# Substitutions in a minibinder against phosphoribosylpyrophosphate synthetase

An arginine projects from a strand of the target, a phosphoribosylpyrophosphate synthetase from Hymenobacteraceae, offering a binder both a charged tip and a long aliphatic stem. Elsewhere in the site, helices present leucines among polar residues.

The target sequence, which may be one domain of the enzyme, is: MELEEFNDLEEALAFLQSQGYTHTFHCDQNGWKCKETGQVYAPDQVALERCHRFQRWRRAHKVAVLYQVSVQDGTKGVIIDCCSTYGNALAGEYLLQMKLRQIKSEASGPLRP

The starting minibinder, of 75 residues, is: GLLKKFFEFRIEVEEEKDEDGEPFYWVYLVVRRKGRPPQMRMPYYAKDEAEVKAQRARYERNGKRIVRELDAEAN

Co-folded model of the target and the binder:
């Protein structure tokens, strides 16, 4: 299920929550802070699985970017960037330092022949 | 043997208009496995062309690093 198949951010969040993505990560001085646990992860300890921009142009906020993420301890969650903030340079750097998770396709076999 | 190159990136820029007709921009870092649809399209909001230019340079550097990392993982 691709994030772009959802009509809005709230539908995507509800789906991700049903899939175990129940935590929210915020930009902290030392990395990504999990809101629910208070634990801070170095940016490269967070794996980016997917991201998608959602338009909210007709509402109070213009756009949001949803990042679907996970960490090695089994915690899964999201980062939500509302794009109306000062373009938080620190968050921008953290986003780029995250590890991209390889998405397996149905037609893809093992990488080793 | 030689390390294979499985991934590539590109930078896309889109101009849009806000409710007042003023331009703003989205700068995307697009990463894909060659021969496959993009698997990541990371957006960045840019308020003007100066920010677009700065972000393109930043994405160029990070795109090269990201693709190197992905290729290494795939080998």
């Amino acid at each position: 299920m691709e994030l772009e198949e959802f009509n809005d951010l709230e539908e995507a969040l509800a789906f991700l929550q049903s899939q175990g993505y129940t935590h929210t990560f915020h930009c902290d001085q030392n990395g990504w802070k999990c809101k629910e646990t208070g634990q801070v992860y170095a940016p490269d300890q967070v794996a980016l699985e997917r991201c998608h921009r959602f338009q909210r142009w007709r509402r109070a906020h213009k756009v949001a970017v949803l990042y679907q993420v996970s960490v090695q301890d089994g915690t899964k969650g999201v980062i939500i960037d509302c794009c109306s903030t000062y373009g938080n340079a620190l968050a921008g750097e953290y986003l780029l330092q995250m590890k991209l998770r390889q998405i397996k396709s149905e037609a893809s076999g093992p990488l080793r022949p | 043997g030689l390390l294979k190159k499985f991934f590539e990136f590109r930078i896309e820029v889109e101009e849009e208009k806000d409710e007042d007709g003023e331009p703003f921009y989205w700068v995307y870092l697009v990463v894909r496995r060659k021969g496959r649809p993009p698997q990541m399209r990371m957006p960045y909001y840019a308020k003007d062309e100066a920010e677009v230019k700065a972000q393109r340079a930043r994405y160029e550097r990070n795109g090269k690093r990201i693709v190197r990392e992905l290729d290494a993982e795939a080998n």

In this first parent, binder E14 and E16 form salt bridges with target R53, while binder Y28 hydrogen-bonds to it and W26 and P43 pack against it. The binder's helix lies against target L96 and L100. All structures and binding effects here are computed predictions, not measurements.

## F7Y/N62D

For the F7Y/N62D variant, predicted affinity declines. On the binder's first strand, F7 has no stable target contact, and Y7 only grazes target Q102. Helix position 62 rests against target L96 before and after. Placing a carboxylate beside a leucine may be costly, although the pair does not isolate this effect.

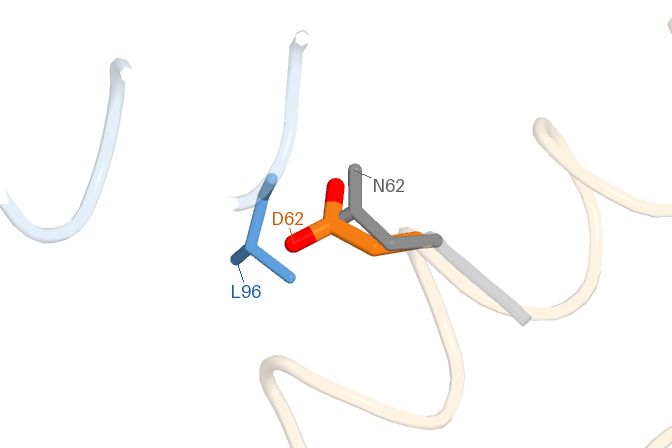
N62D beside target L96, with the old side chain gray, the new one orange and the target's residues blue. Only one of the repeated predictions is pictured each time, with dashes for its possible hydrogen bonds; only those that persist from model to model count as bonds in the text.

## R33K/R58Q

R33K/R58Q is predicted to weaken affinity for the target. Binder R33, on the second strand, makes no lasting contact, whereas R58, in the helix, forms a salt bridge with target E93 and a hydrogen bond to the backbone of target G92. Glutamine cannot supply that charge, but the variant has no reliable pose, so the cause is uncertain.

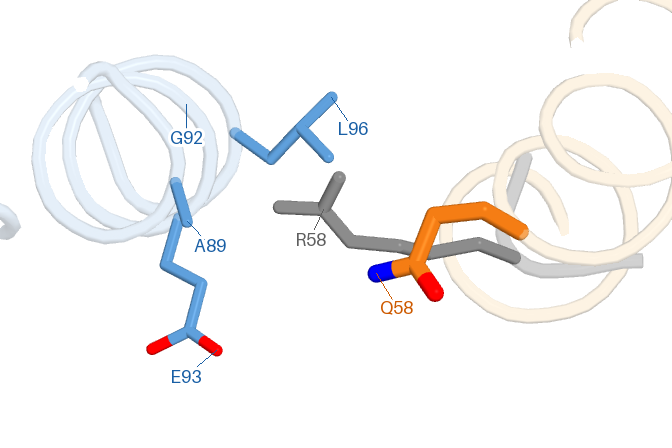
R58Q with target G92, E93 and L96.

## W26E/R58L

With W26E/R58L, the design is expected to bind more poorly than the parent. W26, on the binder's second strand, covers target R53, V63 and C83. Glutamate lacks its broad aromatic face, and leucine lacks the polar tip of R58. Either loss could matter, and the new contacts cannot be assigned with confidence.

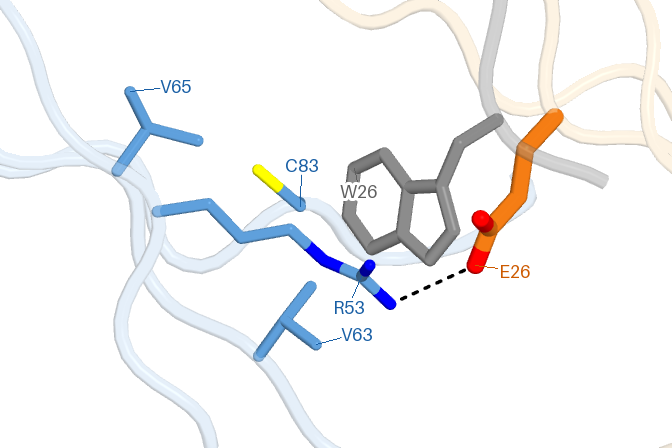
W26E with target R53, V63, V65 and C83.

## K17I/R58Y

For K17I/R58Y, computed affinity falls sharply. Binder K17, on the first strand, has no regular partner on the target. A rigid, neutral tyrosine may fit poorly where R58 meets target G92 and E93, but the variant's placement is too doubtful to confirm this.

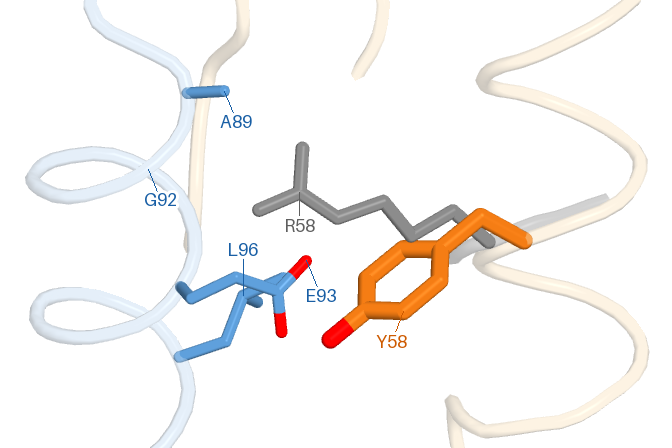
R58Y laid onto the earlier design's pose, with target G92, E93 and L96.

## F7Y/A74E

F7Y/A74E improves predicted affinity, and this design becomes the parent. Neither original residue engages the target steadily. Y7 now brushes target Q102 and I103, and E74, near the end of the binder's helix, brushes target Q102. Such faint contacts do not explain the gain. Since F7Y also appears in the poorer F7Y/N62D, the difference between those designs lies with its partners.

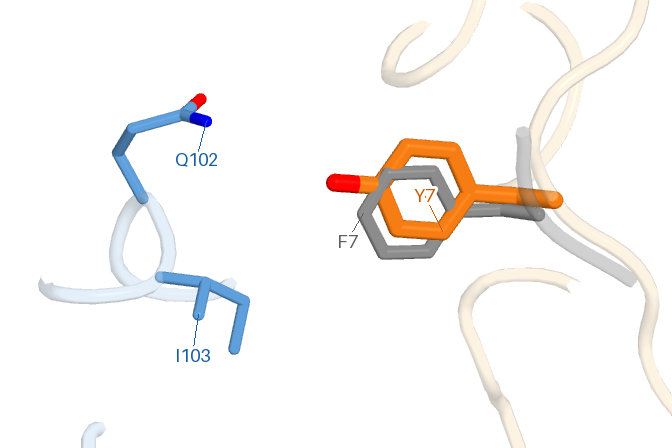
F7Y beside target Q102 and I103.

## P38R/M40Q

With P38R/M40Q, the design is predicted to bind better than the parent, and both substitutions are kept. In a binder loop, P38 has no stable contact, whereas R38 lies against target I103 and A107 and hydrogen-bonds to the backbone of target A107 and S108. On the third strand, Q40 retains methionine's contact with target L48 but not with L100.

The binder also shifts. Its Y7 and V31 settle against target I103 and its R36 against target E106, while its M42, P43 and R58 leave target Y67, R53 and L96, respectively. Arginine's reach plausibly extends the interface, though neither substitution can be credited alone.

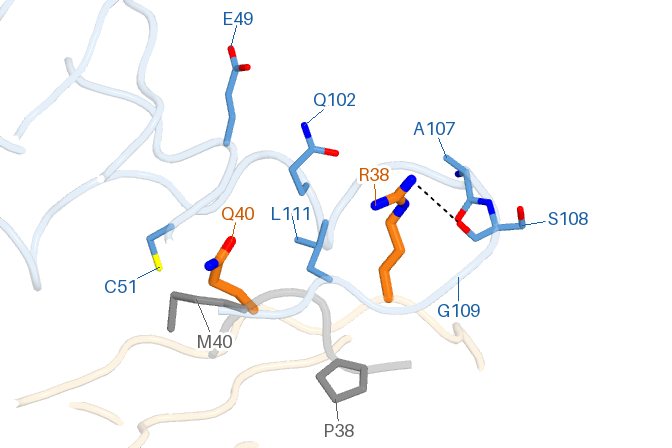
P38R and M40Q with target E49, C51, Q102, A107 and S108.

## K4L/Q55E

For the K4L/Q55E variant, modelled affinity improves, making it the new parent. Binder positions 4, in a loop, and 55, in the helix, lack steady target contacts before and after, so any effect is presumably indirect. Elsewhere, binder D18 gains packing with target W57, binder W26 with target C83, and binder P43 with target R53.

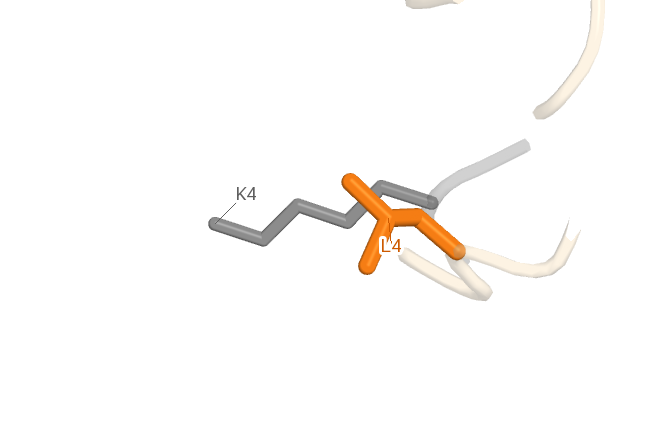
K4L, with no target residue near enough to be drawn.

## E14R/R38G

E14R/R38G greatly weakens predicted affinity. On the binder's first strand, R14 replaces a salt bridge to target R53 with a nearby like charge. Binder R38, which in this parent packs against and hydrogen-bonds to target Q102, becomes a glycine that scarcely reaches target E106. Binder contacts with target Q55 and W57 are also lost. Charge repulsion and a looser loop may both contribute.

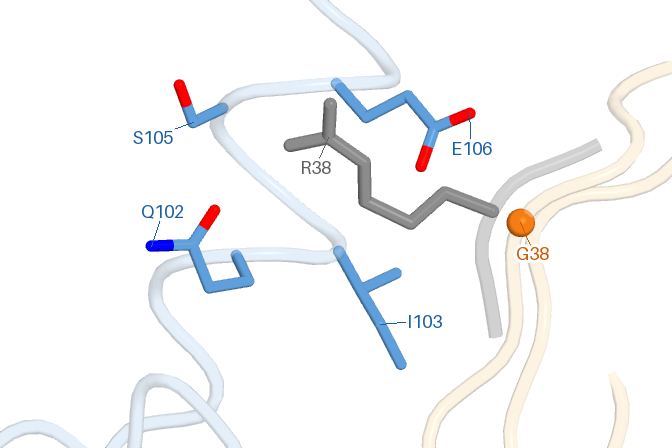
R38G with target Q102, I103, S105 and E106.

## E19K/Q40M

With E19K/Q40M, binding is expected to be on par with the parent, which is retained. In a binder loop, K19 gives up glutamate's packing against target W57, while M40 meets target L48 as glutamine does. Binder M42 and L70 gain contacts with target C51 and K104, respectively, and binder W26 leaves target C83. These changes may offset one another.

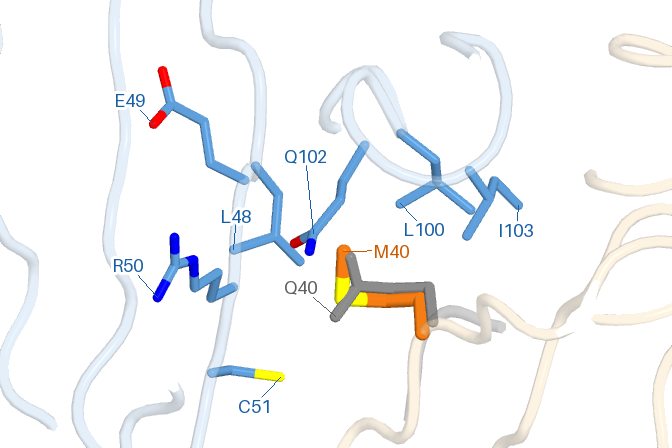
Q40M with target L48, C51, L100 and I103.

## E16N/V31F

For E16N/V31F, predicted affinity holds about steady, and the parent stays. Binder E16, on the first strand, pairs with target R53 and hydrogen-bonds to target Q55, whereas N16 only skims the latter. On the second strand, F31 keeps valine's contact with target L100 but loses I103, and binder I66 gains packing with target L96. Either the E16 salt bridge is dispensable or other changes compensate.

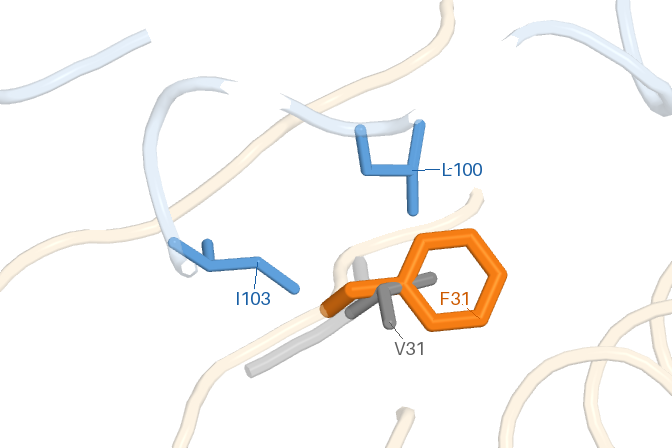
V31F beside target L100 and I103.

## Y44I/I66N

Y44I/I66N is computed to weaken affinity severely, and the variant cannot be placed reliably. In the parent, Y44 on the third strand has no persistent target contact, and I66 in the helix lightly touches target L96 and L100. These contacts hardly explain so large a loss. Asparagine may suit the nonpolar surroundings poorly, or either substitution may disturb the binder's fold.

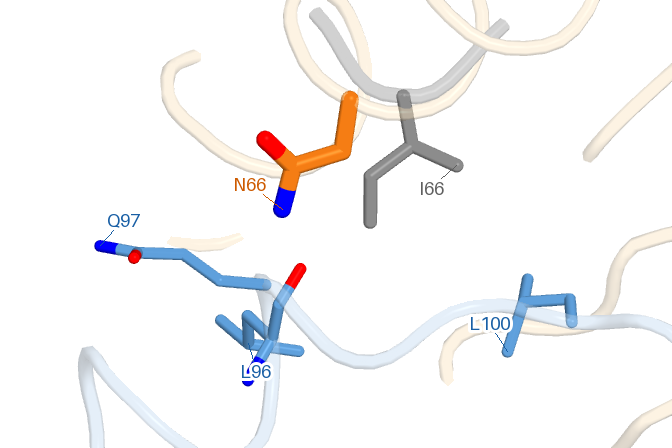
I66N laid onto the earlier design's pose, with target L96, Q97 and L100.

## R38N/R41E

With R38N/R41E, the design is predicted to bind far more poorly than the parent. Binder N38 exchanges arginine's hold on target Q102 for a hydrogen bond to the backbone of target A107 and packing against target S108. On the third strand, E41 loses a marginal contact with target C51. Binder P43 leaves target R53, and the salt bridge from binder E73 to target K99 breaks, suggesting a disturbance beyond the substituted positions.

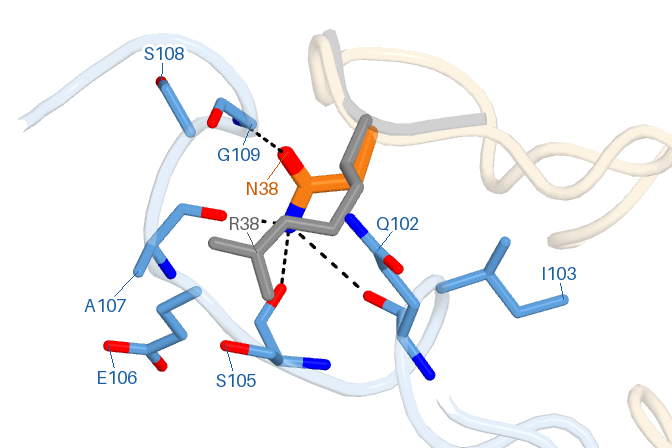
R38N with target Q102, A107 and S108.

## E16A/R58K

For E16A/R58K, modelled affinity drops steeply. Binder A16 loses glutamate's bonds to target R53 and Q55, while K58 forms a salt bridge with target E93, which arginine only grazes in this parent. Binder D18, Q40 and P43 part from target W57, L48 and R53, respectively, as new contacts form with target V63, Y67 and L96. Because E16N/V31F is tolerated, this wider rearrangement may matter more than the missing E16 salt bridge.

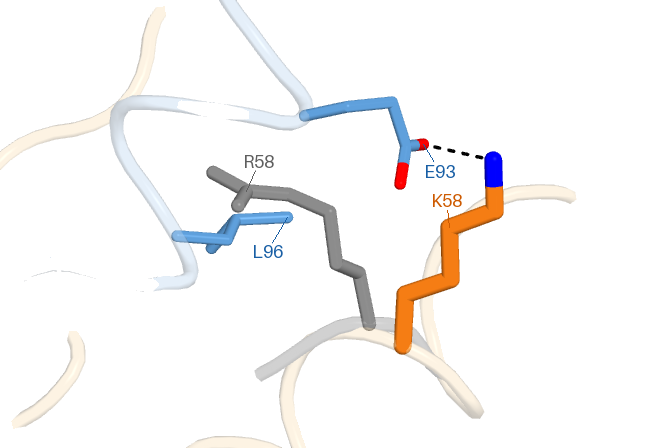
R58K with target E93 and L96, the old binder laid onto the new pose.

## R38P/Q40M

R38P/Q40M, which restores the starting residues at these positions, weakens predicted affinity. Binder M40 reaches target L100 as well as L48, but P38 loses arginine's contacts with target Q102. The third strand gains packing with target C51 and Y67, while the first loses contacts with target I103, Q55 and W57. The neutral E19K/Q40M result points toward proline as the cause, without isolating it.

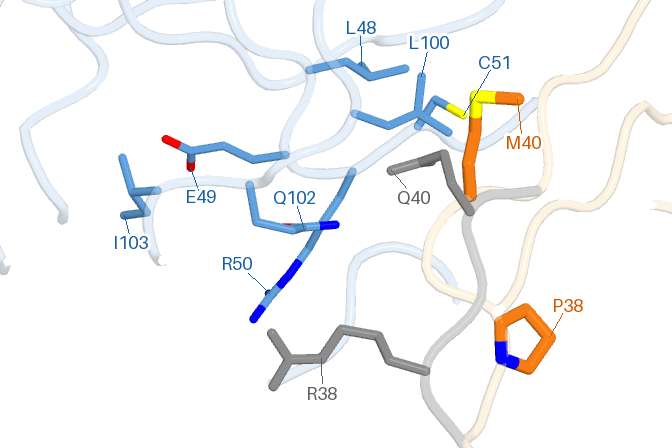
R38P and Q40M with target L48, L100, Q102 and I103.

## E16Q/D18L

With E16Q/D18L, binding is expected to be much poorer than the parent's. Both substitutions remove negative charge from the binder's first strand. Q16 barely reaches target R53 and Q55, and L18 trades aspartate's packing against target W57 for a slight touch on target V63. Binder F24 gains contact with target V63, while binder P43 leaves target R53. The combined changes may unseat the sheet around that arginine.

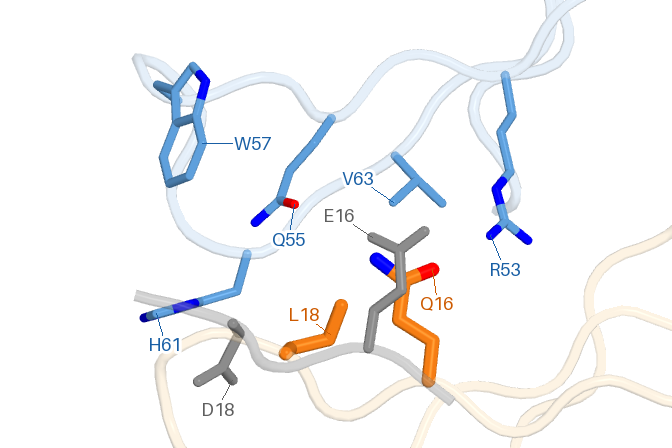
E16Q and D18L with target R53, Q55, W57 and V63.

## Q40K/P43L

For Q40K/P43L, predicted affinity declines sharply. On the parent's third strand, Q40 rests against target L48, and P43 against target R53 and V65. Lysine could bring charge beside a nonpolar residue, and leucine could crowd the space that compact proline fills. Without a dependable pose, both explanations remain conjecture.

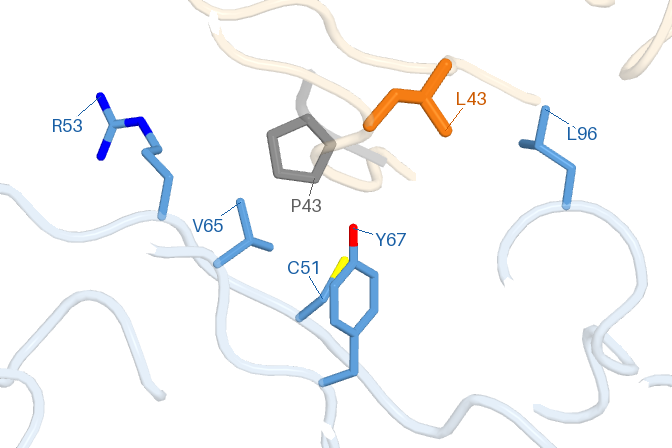
P43L laid onto the earlier design's pose, with target C51, R53, V65 and Y67.

## K4L/F7Y/P38R/M40Q/Q55E/A74E

The best design accumulates F7Y/A74E, P38R/M40Q and K4L/Q55E. It is predicted to bind far better than the starting design, and its interface is modelled with confidence.

Its sequence is: GLLLKFYEFRIEVEEEKDEDGEPFYWVYLVVRRKGRPRQQRMPYYAKDEAEVKAERARYERNGKRIVRELDAEEN

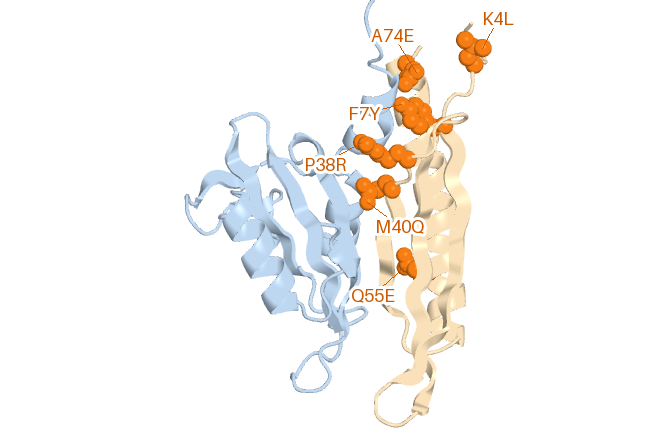
The final complex, with the target pale blue, the binder pale orange and side chains that differ from the start as orange spheres.

Around target R53, Q55 and W57, the predictions favor an acidic first strand carrying E14, E16 and D18, although asparagine at binder position 16 is tolerated alongside V31F. The binder's aromatic F24, W26, Y28 and Y45 and its compact P43 complete this part of the interface. Across the site, the nonpolar binder residues V31 and M42, together with Y7 and Y59, cover target L48, L96, L100 and I103. Arginine is favored at binder position 38, where it reaches target Q102, while position 40 appears to accept glutamine or methionine. Acidic E73 of the binder pairs with target K99 and K104.

Because the substitutions come in pairs, individual liabilities are inferred. The predictions disfavor designs that put a positive charge beside target R53, neutralize binder positions 16 and 18 together, replace binder W26, R38, P43 or R58, or increase polarity at binder positions 62 and 66, which face the target's leucines.